# Side-chain requirements for a minibinder against phosphoribosyl-ATP pyrophosphatase

## The target and its site

The target is phosphoribosyl-ATP pyrophosphatase from Chloroflexales, an enzyme of histidine biosynthesis. The sequence used here may represent one domain of the protein.

Target sequence: MHQRNQQRVQSNVADQDQQAPPSYTAKLLAGGVDRIAKKVGEEAAEVIIAAKNRNSDELVYEVADLIYHTLVLLEDQQIALESVWKELERRASHTP

The starting design is an 82-residue minibinder with three helices.

Starting sequence: SEEEEEEEEEELEIKDDLDTLEYIVESIKRTSGGKLSEAMIMMLRLIRKIAKVLMARAPKNEALRKQAEEIRKEAEELLKKA

The two are predicted to dock like this:
Amino acid sequence: MHQRNQQRVQSNVADQDQQAPPSYTAKLLAGGVDRIAKKVGEEAAEVIIAAKNRNSDELVYEVADLIYHTLVLLEDQQIALESVWKELERRASHTP
Amino acid sequence: SEEEEEEEEEELEIKDDLDTLEYIVESIKRTSGGKLSEAMIMMLRLIRKIAKVLMARAPKNEALRKQAEEIRKEAEELLKKA
């Protein structure tokens, strides 16, 4: 996860010393895989709707949200983003 | 006001999205070793477009606009080196 997001999540470990409310990302991670995966599905549906409406700026916005929630899912599963780059490179090397 | 509260909520979402774009750019730099794969090139081009859209959606927040512009410039620099 991005250093700023990880710092916000990590800095909220001791809630008595921190008066800031938990971040949205921290709430997602606390909710677990079912809550995060539901958000991924919801954002994917919003991407489809924006594309079918031919609303380019909204499509880009929803794609950003889909990417964000997908990365939160990877964080929940302790999968480094590097693994995704490696898989995509593997596929490119095996596709004619 | 309700309008100010809605703006602040959207700006927090924009901040999370911009932080995500920075994270992706950093991951590309660490993984590529200076040679960008096709997937990395496509993602950097997408990042430029997303950063531009997010910057336009935060017209009153100079910090977010600066963050977005720096992300866009960094993506451009990486693409020029490819």
């Amino acid at each position: 996860m991005h250093q700023r997001n990880q710092q916000r999540v990590q800095s909220n470990v001791a809630d008595q010393d921190q008066q800031a409310p938990p971040s949205y990302t921290a709430k997602l991670l606390a909710g677990g895989v079912d809550r995060i995966a539901k958000k991924v599905g919801e954002e994917a549906a919003e991407v489809i709707i924006a594309a079918k409406n031919r609303n380019s700026d909204e499509l880009v916005y929803e794609v950003a949200d889909l990417i964000y929630h997908t990365l939160v899912l990877l964080e929940d599963q302790q999968i480094a983003l590097e693994s995704v780059w490696k898989e995509l490179e593997r596929r490119a090397s095996h596709t004619p | 006001s309700e309008e100010e509260e809605e703006e602040e909520e959207e700006e927090l979402e924009i901040k999370d999205d911009l932080d995500t774009l920075e994270y992706i750019v950093e991951s590309i730099k660490r993984t590529s070793g200076g040679k960008l794969s096709e997937a990395m090139i496509m993602m950097l081009r997408l990042i430029r477009k997303i950063a531009k859209v997010l910057m336009a959606r935060a017209p009153k927040n100079e910090a977010l606009r600066k963050q977005a512009e720096e992300i866009r410039k960094e993506a451009e620099e990486l693409l020029k080196k490819a």

The site is a helical surface of the target. At one end, V60, Y61 and A64 lie among the acidic residues D57, E58 and D65, while Y68 and L71 lead toward L81, E82, W85 and L88 at the other. The binder meets this surface with helices 1 and 2.

All structures and effects on binding described here come from computational prediction, not laboratory measurement. Each variant carries one swap in the binder and is compared with the running best, which is initially the starting design.

## Helix 2 and its hydrophobic partners

The first variant swaps I to L at position 50, where the binder's isoleucine rests against target V60 and A64. This is predicted to be strongly deleterious, and the starting design remains the running best. No reliable binding arrangement emerges. Leucine is the same size as isoleucine but branches farther from the backbone, so the fit against these small target residues probably depends on shape as well as hydrophobicity.

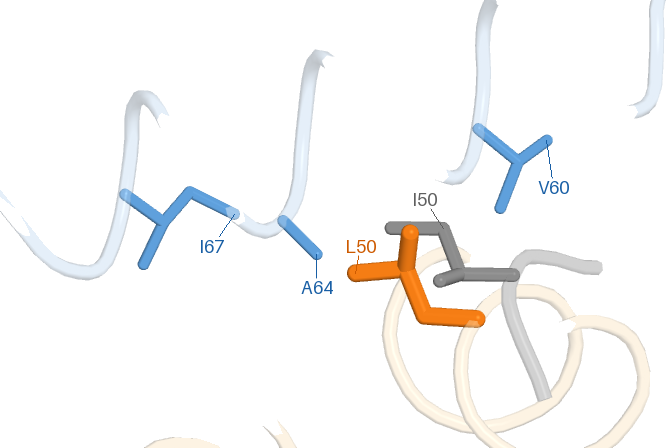
I to L at binder position 50 beside target V60, A64 and I67, with the old side chain in gray, the new one in orange and target residues in blue. The close-ups each come from a single predicted structure, whose polar contacts are dashed; some don't hold up in repeat predictions, and the text doesn't count them.

One residue earlier, K to Q at position 49 replaces a lysine that only grazes target V60. The predicted effect is neutral, and the swap is not retained. Glutamine makes the same marginal contact, suggesting that lysine's charge contributes little from where it sits.

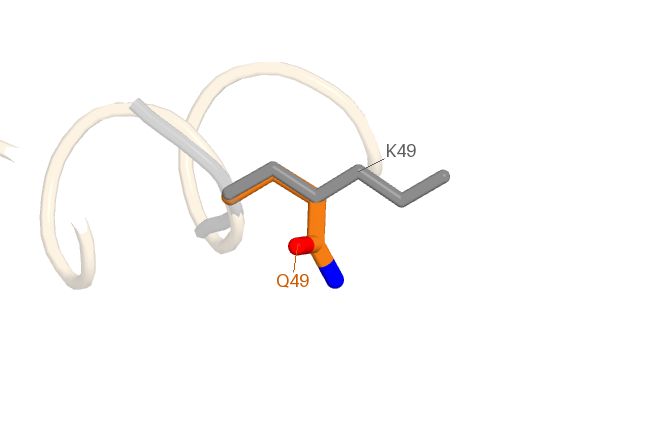
K to Q at binder position 49, with no target residue near enough to be drawn.

The isoleucine against target V60 and A64 is next exchanged for an aromatic residue, I to F at position 50. A strongly deleterious effect is predicted, and the binder's placement becomes uncertain. The rigid ring may be too bulky for this space. Together with the leucine result, this points to a close steric fit that favors isoleucine.

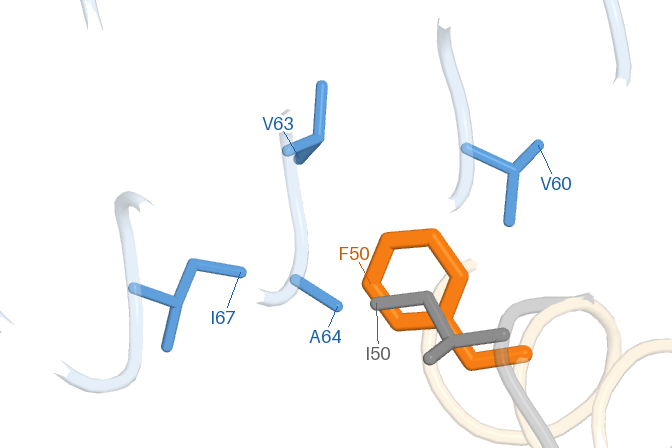
I to F at binder position 50, shown with target V60, V63, A64 and I67.

Nearer the start of helix 2, M to D at position 40 alters a methionine lying against target W85. The swap is predicted to be highly deleterious and is discarded. The complex cannot be modelled with confidence. A likely reason is that aspartate removes a flexible nonpolar contact and puts a poorly solvated charge beside the tryptophan ring.

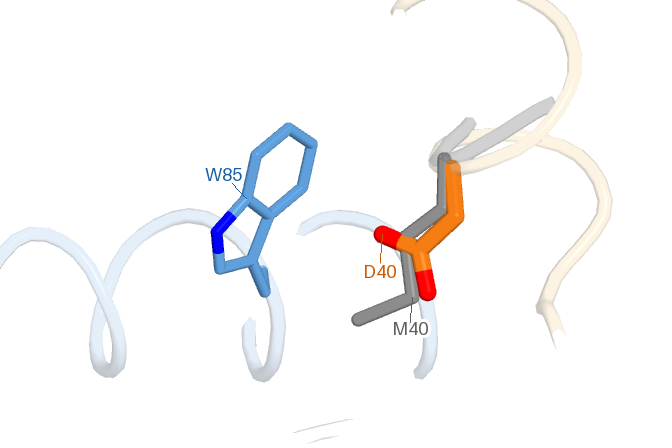
M to D at binder position 40 near target W85, with the variant superimposed on the earlier design's pose.

At the other end of that helix, R to G at position 57 removes a side chain that leans on target Y61. This variant is predicted to be deleterious, so arginine stays. Its docking is unresolved, but glycine offers nothing to cover the tyrosine and tends to destabilize helices, and either effect could contribute.

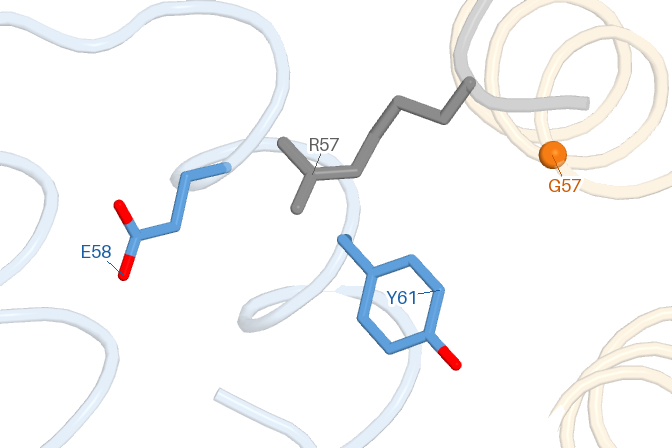
R to G at binder position 57, alongside target E58 and Y61.

## Peripheral positions and the face of helix 1

In helix 3, K to A at position 80 changes a residue with no persistent target contact. The prediction is neutral, leaving the running best unchanged. Alanine also makes no lasting contact, as expected for a helix-compatible substitution away from the interface.

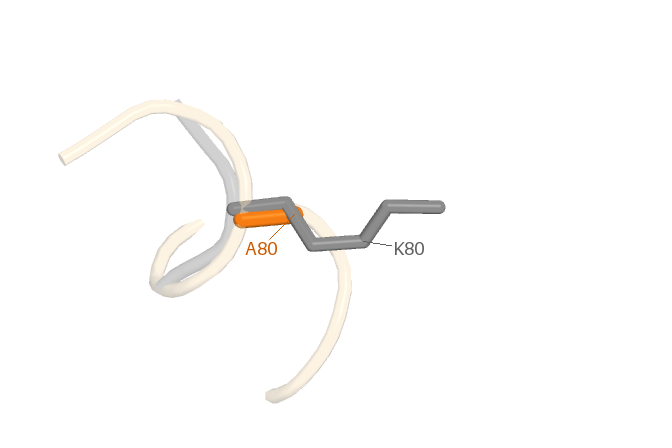
K to A at binder position 80, where no target residue is close enough to appear.

K to E at position 15 reverses the charge of a helix 1 residue that likewise lacks a stable partner on the target. It is predicted to be neutral and is not carried forward. The glutamate remains unengaged. Elsewhere, binder T20 gains contact with target Y68 and binder E13 comes near the like charge of target D65, with no evident net effect.

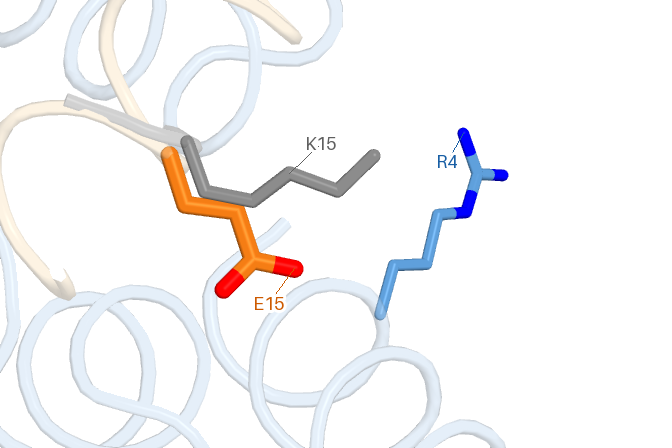
K to E at binder position 15, shown with target R4.

The next swap, K to Y at position 49, revisits the lysine that brushes target V60. Its predicted effect is deleterious, and lysine is kept. No dependable model of the complex results, so the cause is uncertain. Since glutamine is tolerated, loss of charge alone is an unlikely explanation, and the position may instead need a slender, flexible side chain.

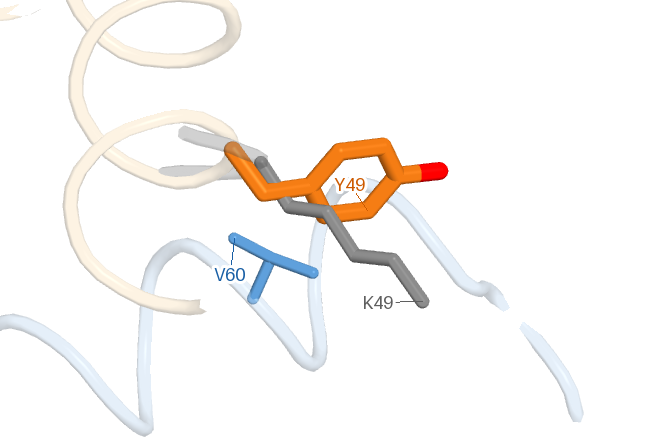
K to Y at binder position 49, next to target V60.

S to I at position 27 replaces a serine that sits against target L81 and forms a hydrogen bond with target W85. The change is predicted to be severely deleterious and is set aside. The binder no longer has a well-defined position. Isoleucine cannot make the side-chain hydrogen bond and probably crowds a close approach between helices, so extra hydrophobic bulk need not help even beside nonpolar residues.

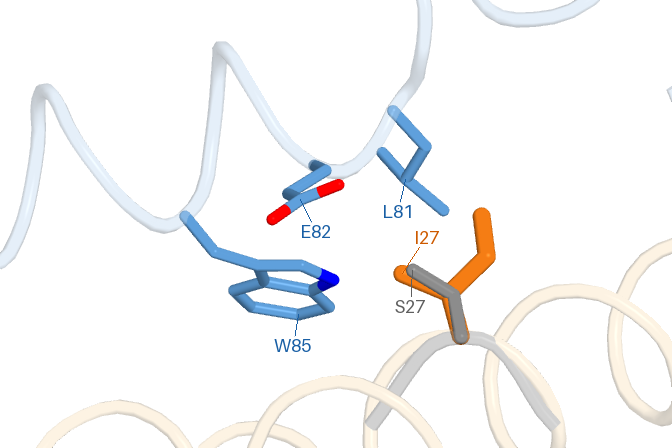
S to I at binder position 27 near target L81, E82 and W85, with the variant overlaid on the earlier design's pose.

One turn back, Y to H at position 23 modifies a ring that covers target L71 and L81. The modelled effect is neutral, and tyrosine stays in the running best. Histidine keeps the L71 contact but loses L81, while binder T20 gains contact with target Y68. A smaller ring appears sufficient here.

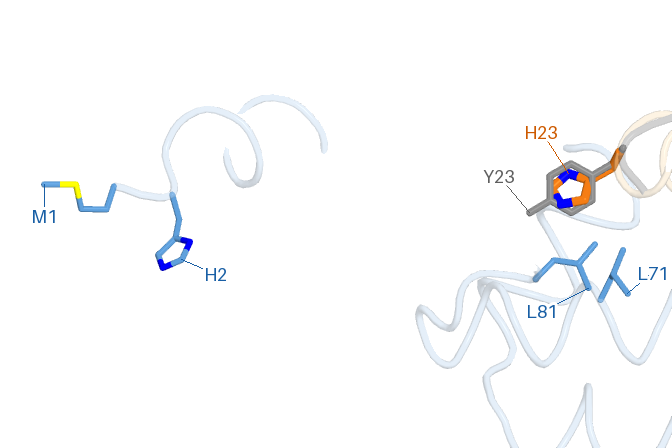
Y to H at binder position 23, with target M1, H2, L71 and L81.

E to F at position 10 changes a glutamate that only just reaches target Y61. This swap is predicted to be neutral and is not adopted. Phenylalanine settles against the tyrosine, but binder E13 loses its hydrogen bond to that same residue. The gain and loss may offset each other.

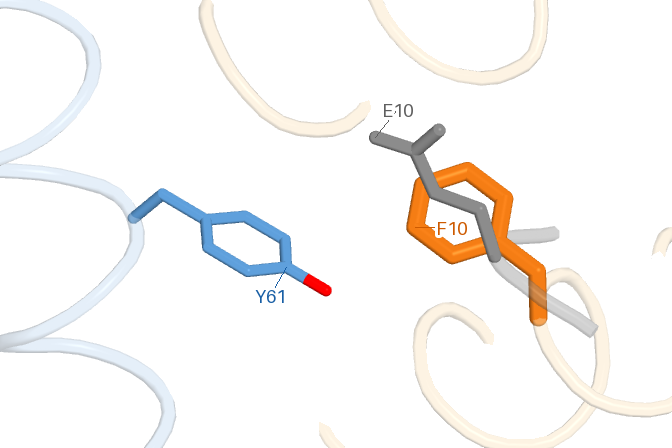
E to F at binder position 10, beside target Y61.

## Helix 1 between target D65 and W85

D to I at position 17 replaces an aspartate that touches target A64 and lies close to the negative charge of target D65. The swap is predicted to be beneficial, and this variant becomes the running best. Isoleucine contacts target Y61 as well as A64, and binder T20 now meets target Y68. The improvement plausibly reflects relief of charge repulsion, perhaps helped by the added nonpolar contact.

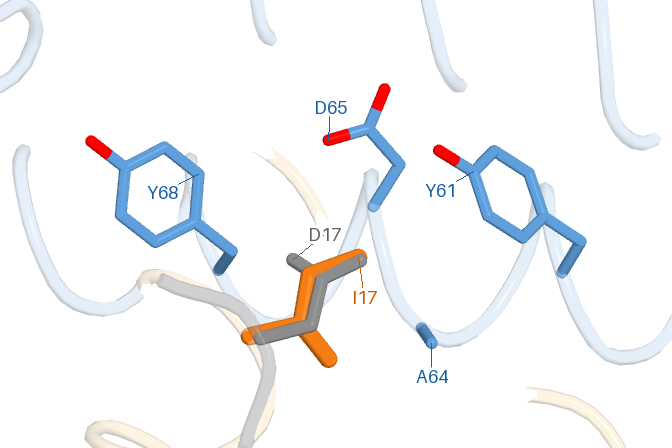
D to I at binder position 17, shown with target Y61, A64, D65 and Y68.

On this new background, I to K at position 24 alters a residue nestled among target L71, L81 and W85. The predicted outcome is strongly deleterious, so isoleucine is retained. No credible bound structure is obtained. Lysine would probably have to bury its charge among these hydrophobic residues, giving up water without gaining an acidic partner.

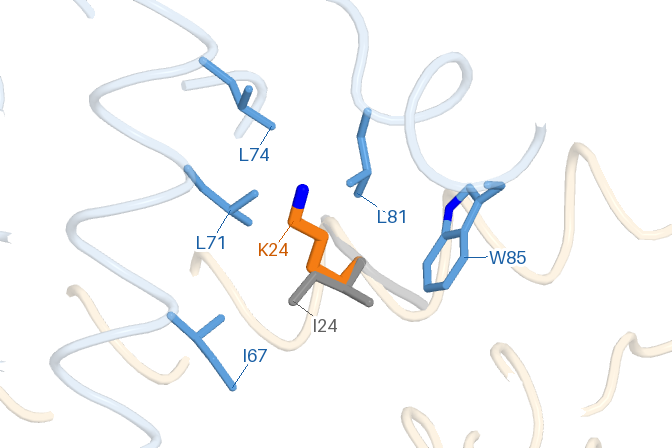
I to K at binder position 24 among target I67, L71, L74, L81 and W85, with the variant placed on the earlier design's pose.

I to Q at position 17 exchanges the newly introduced isoleucine, which contacts target Y61 and A64. Relative to the running best, the swap is predicted to be neutral, and isoleucine stays. Glutamine forms a hydrogen bond with target D65 and rests against target Y68. Binder V53 also gains contact with target Y61, while binder E13 loses its hydrogen bond there. Because polar and nonpolar residues fare similarly, removing aspartate's charge is probably their shared advantage.

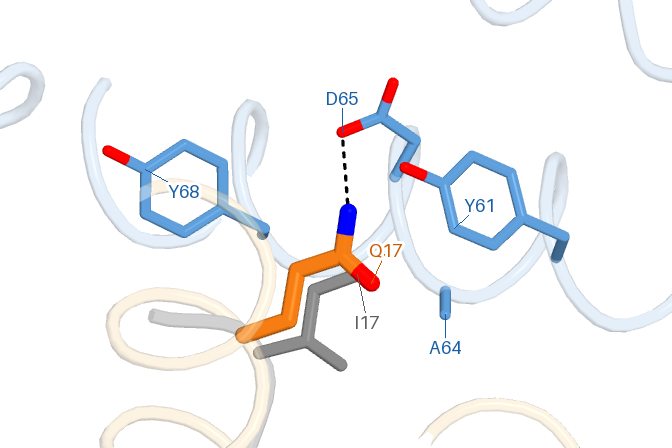
I to Q at binder position 17, with target Y61, A64, D65 and Y68.

At the end of helix 1, T to N at position 31 replaces a threonine in contact with target W85. A deleterious effect is predicted, and the running best stands. Asparagine leaves the tryptophan and instead touches target E82, forming a hydrogen bond with it. That bond, which must compete with water, apparently does not repay the lost contact with the ring.

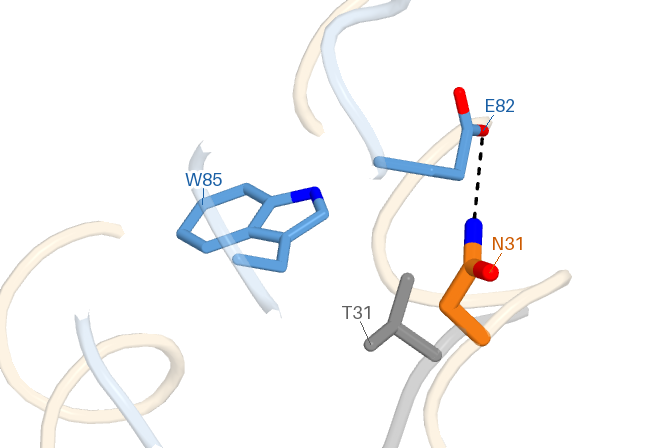
T to N at binder position 31, near target E82 and W85.

## The margins of the site

K to R at position 49 again changes the lysine that skims target V60. It is predicted to be strongly beneficial, and the variant becomes the running best, with I17 retained. Arginine forms a salt bridge with target D57 and lies properly against V60, while binder I17 gains contact with target D65. Its long chain and broad charged tip probably allow a pairing that lysine and glutamine miss, with flexibility that tyrosine lacks.

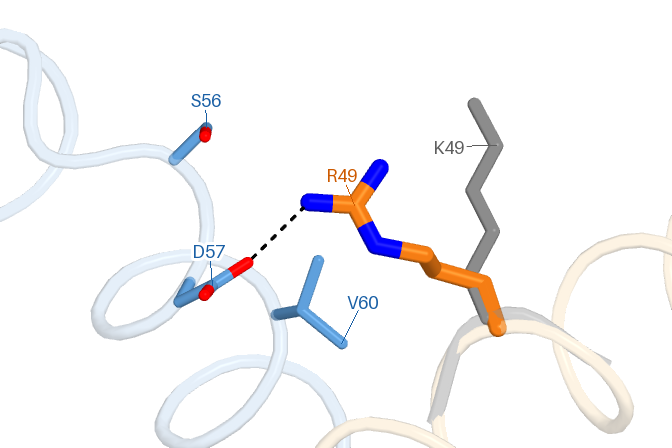
K to R at binder position 49, shown with target S56, D57 and V60.

E to R at position 13 replaces a glutamate that forms a hydrogen bond with target Y61 but sits near the like charge of target D65. The prediction is beneficial, and R13 joins I17 and R49 in the running best. Arginine gives up the Y61 bond, forms a salt bridge with D65 and contacts target Y24. Turning repulsion into attraction is the likely source of the gain.

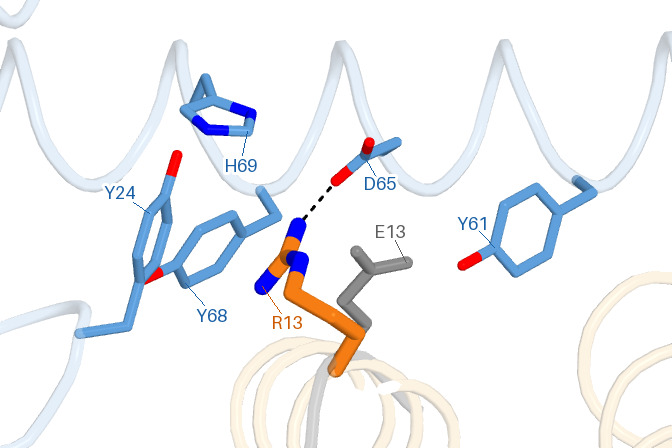
E to R at binder position 13, with target Y24, Y61, D65, Y68 and H69.

A to F at position 39 enlarges a helix 2 residue that fits against target W85 and L88. The swap is predicted to be deleterious and is not kept. Phenylalanine still touches L88 but loses W85, suggesting that the ring cannot enter the close space that alanine occupies.

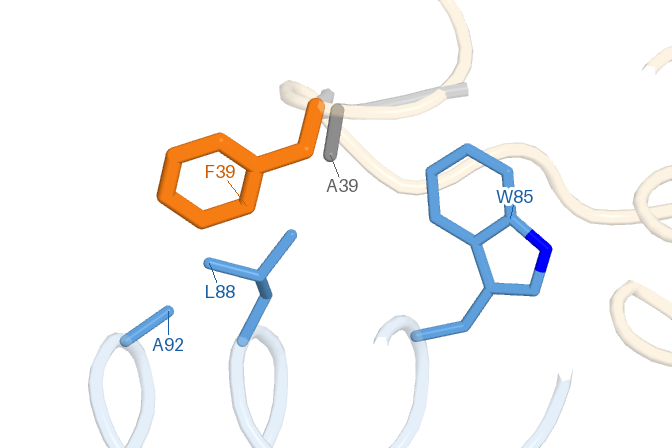
A to F at binder position 39, beside target W85, L88 and A92.

## The resulting complex

The best design overall combines E to R at position 13, D to I at position 17 and K to R at position 49.

Final sequence: SEEEEEEEEEELRIKDILDTLEYIVESIKRTSGGKLSEAMIMMLRLIRRIAKVLMARAPKNEALRKQAEEIRKEAEELLKKA

It is predicted to bind far better than the starting design, and its interface is modelled with confidence. Alongside the salt bridges of the new arginines, binder R30 pairs with target E82 and binder R57 with target E58, although no variant isolates the value of these pairings.

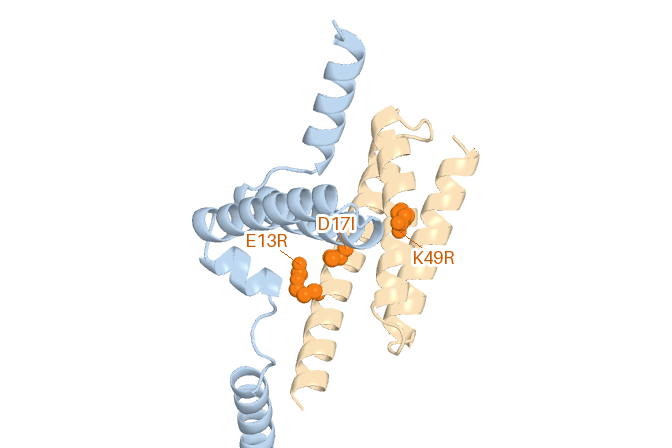
The whole final complex, with the target in pale blue, the binder in pale orange and side chains that differ from the start as orange spheres.

## What the target wants from a binder

The predictions favor a closely fitted hydrophobic center. Binder I50 suits target V60 and A64, while binder I24 and M40 supply nonpolar surface to the region around target W85. That tryptophan also favors small neighbors on the binder: a hydrogen-bonding serine at 27, threonine at 31 and alanine at 39.

Along the target's acidic margin, the predictions favor arginine at binder position 49 for target D57, arginine at 13 for target D65, and an uncharged residue such as isoleucine or glutamine at 17. Arginine at 57 is worth keeping against target Y61. Binder positions 10, 15, 23 and 80 tolerate the swaps examined, without predicted gain.

The features to avoid in the binder are negative charge near target D65, charged residues at 24 or 40, added bulk at 27 or 39, a rigid ring at 49, glycine at 57, and changes of shape at 50, even one as modest as leucine.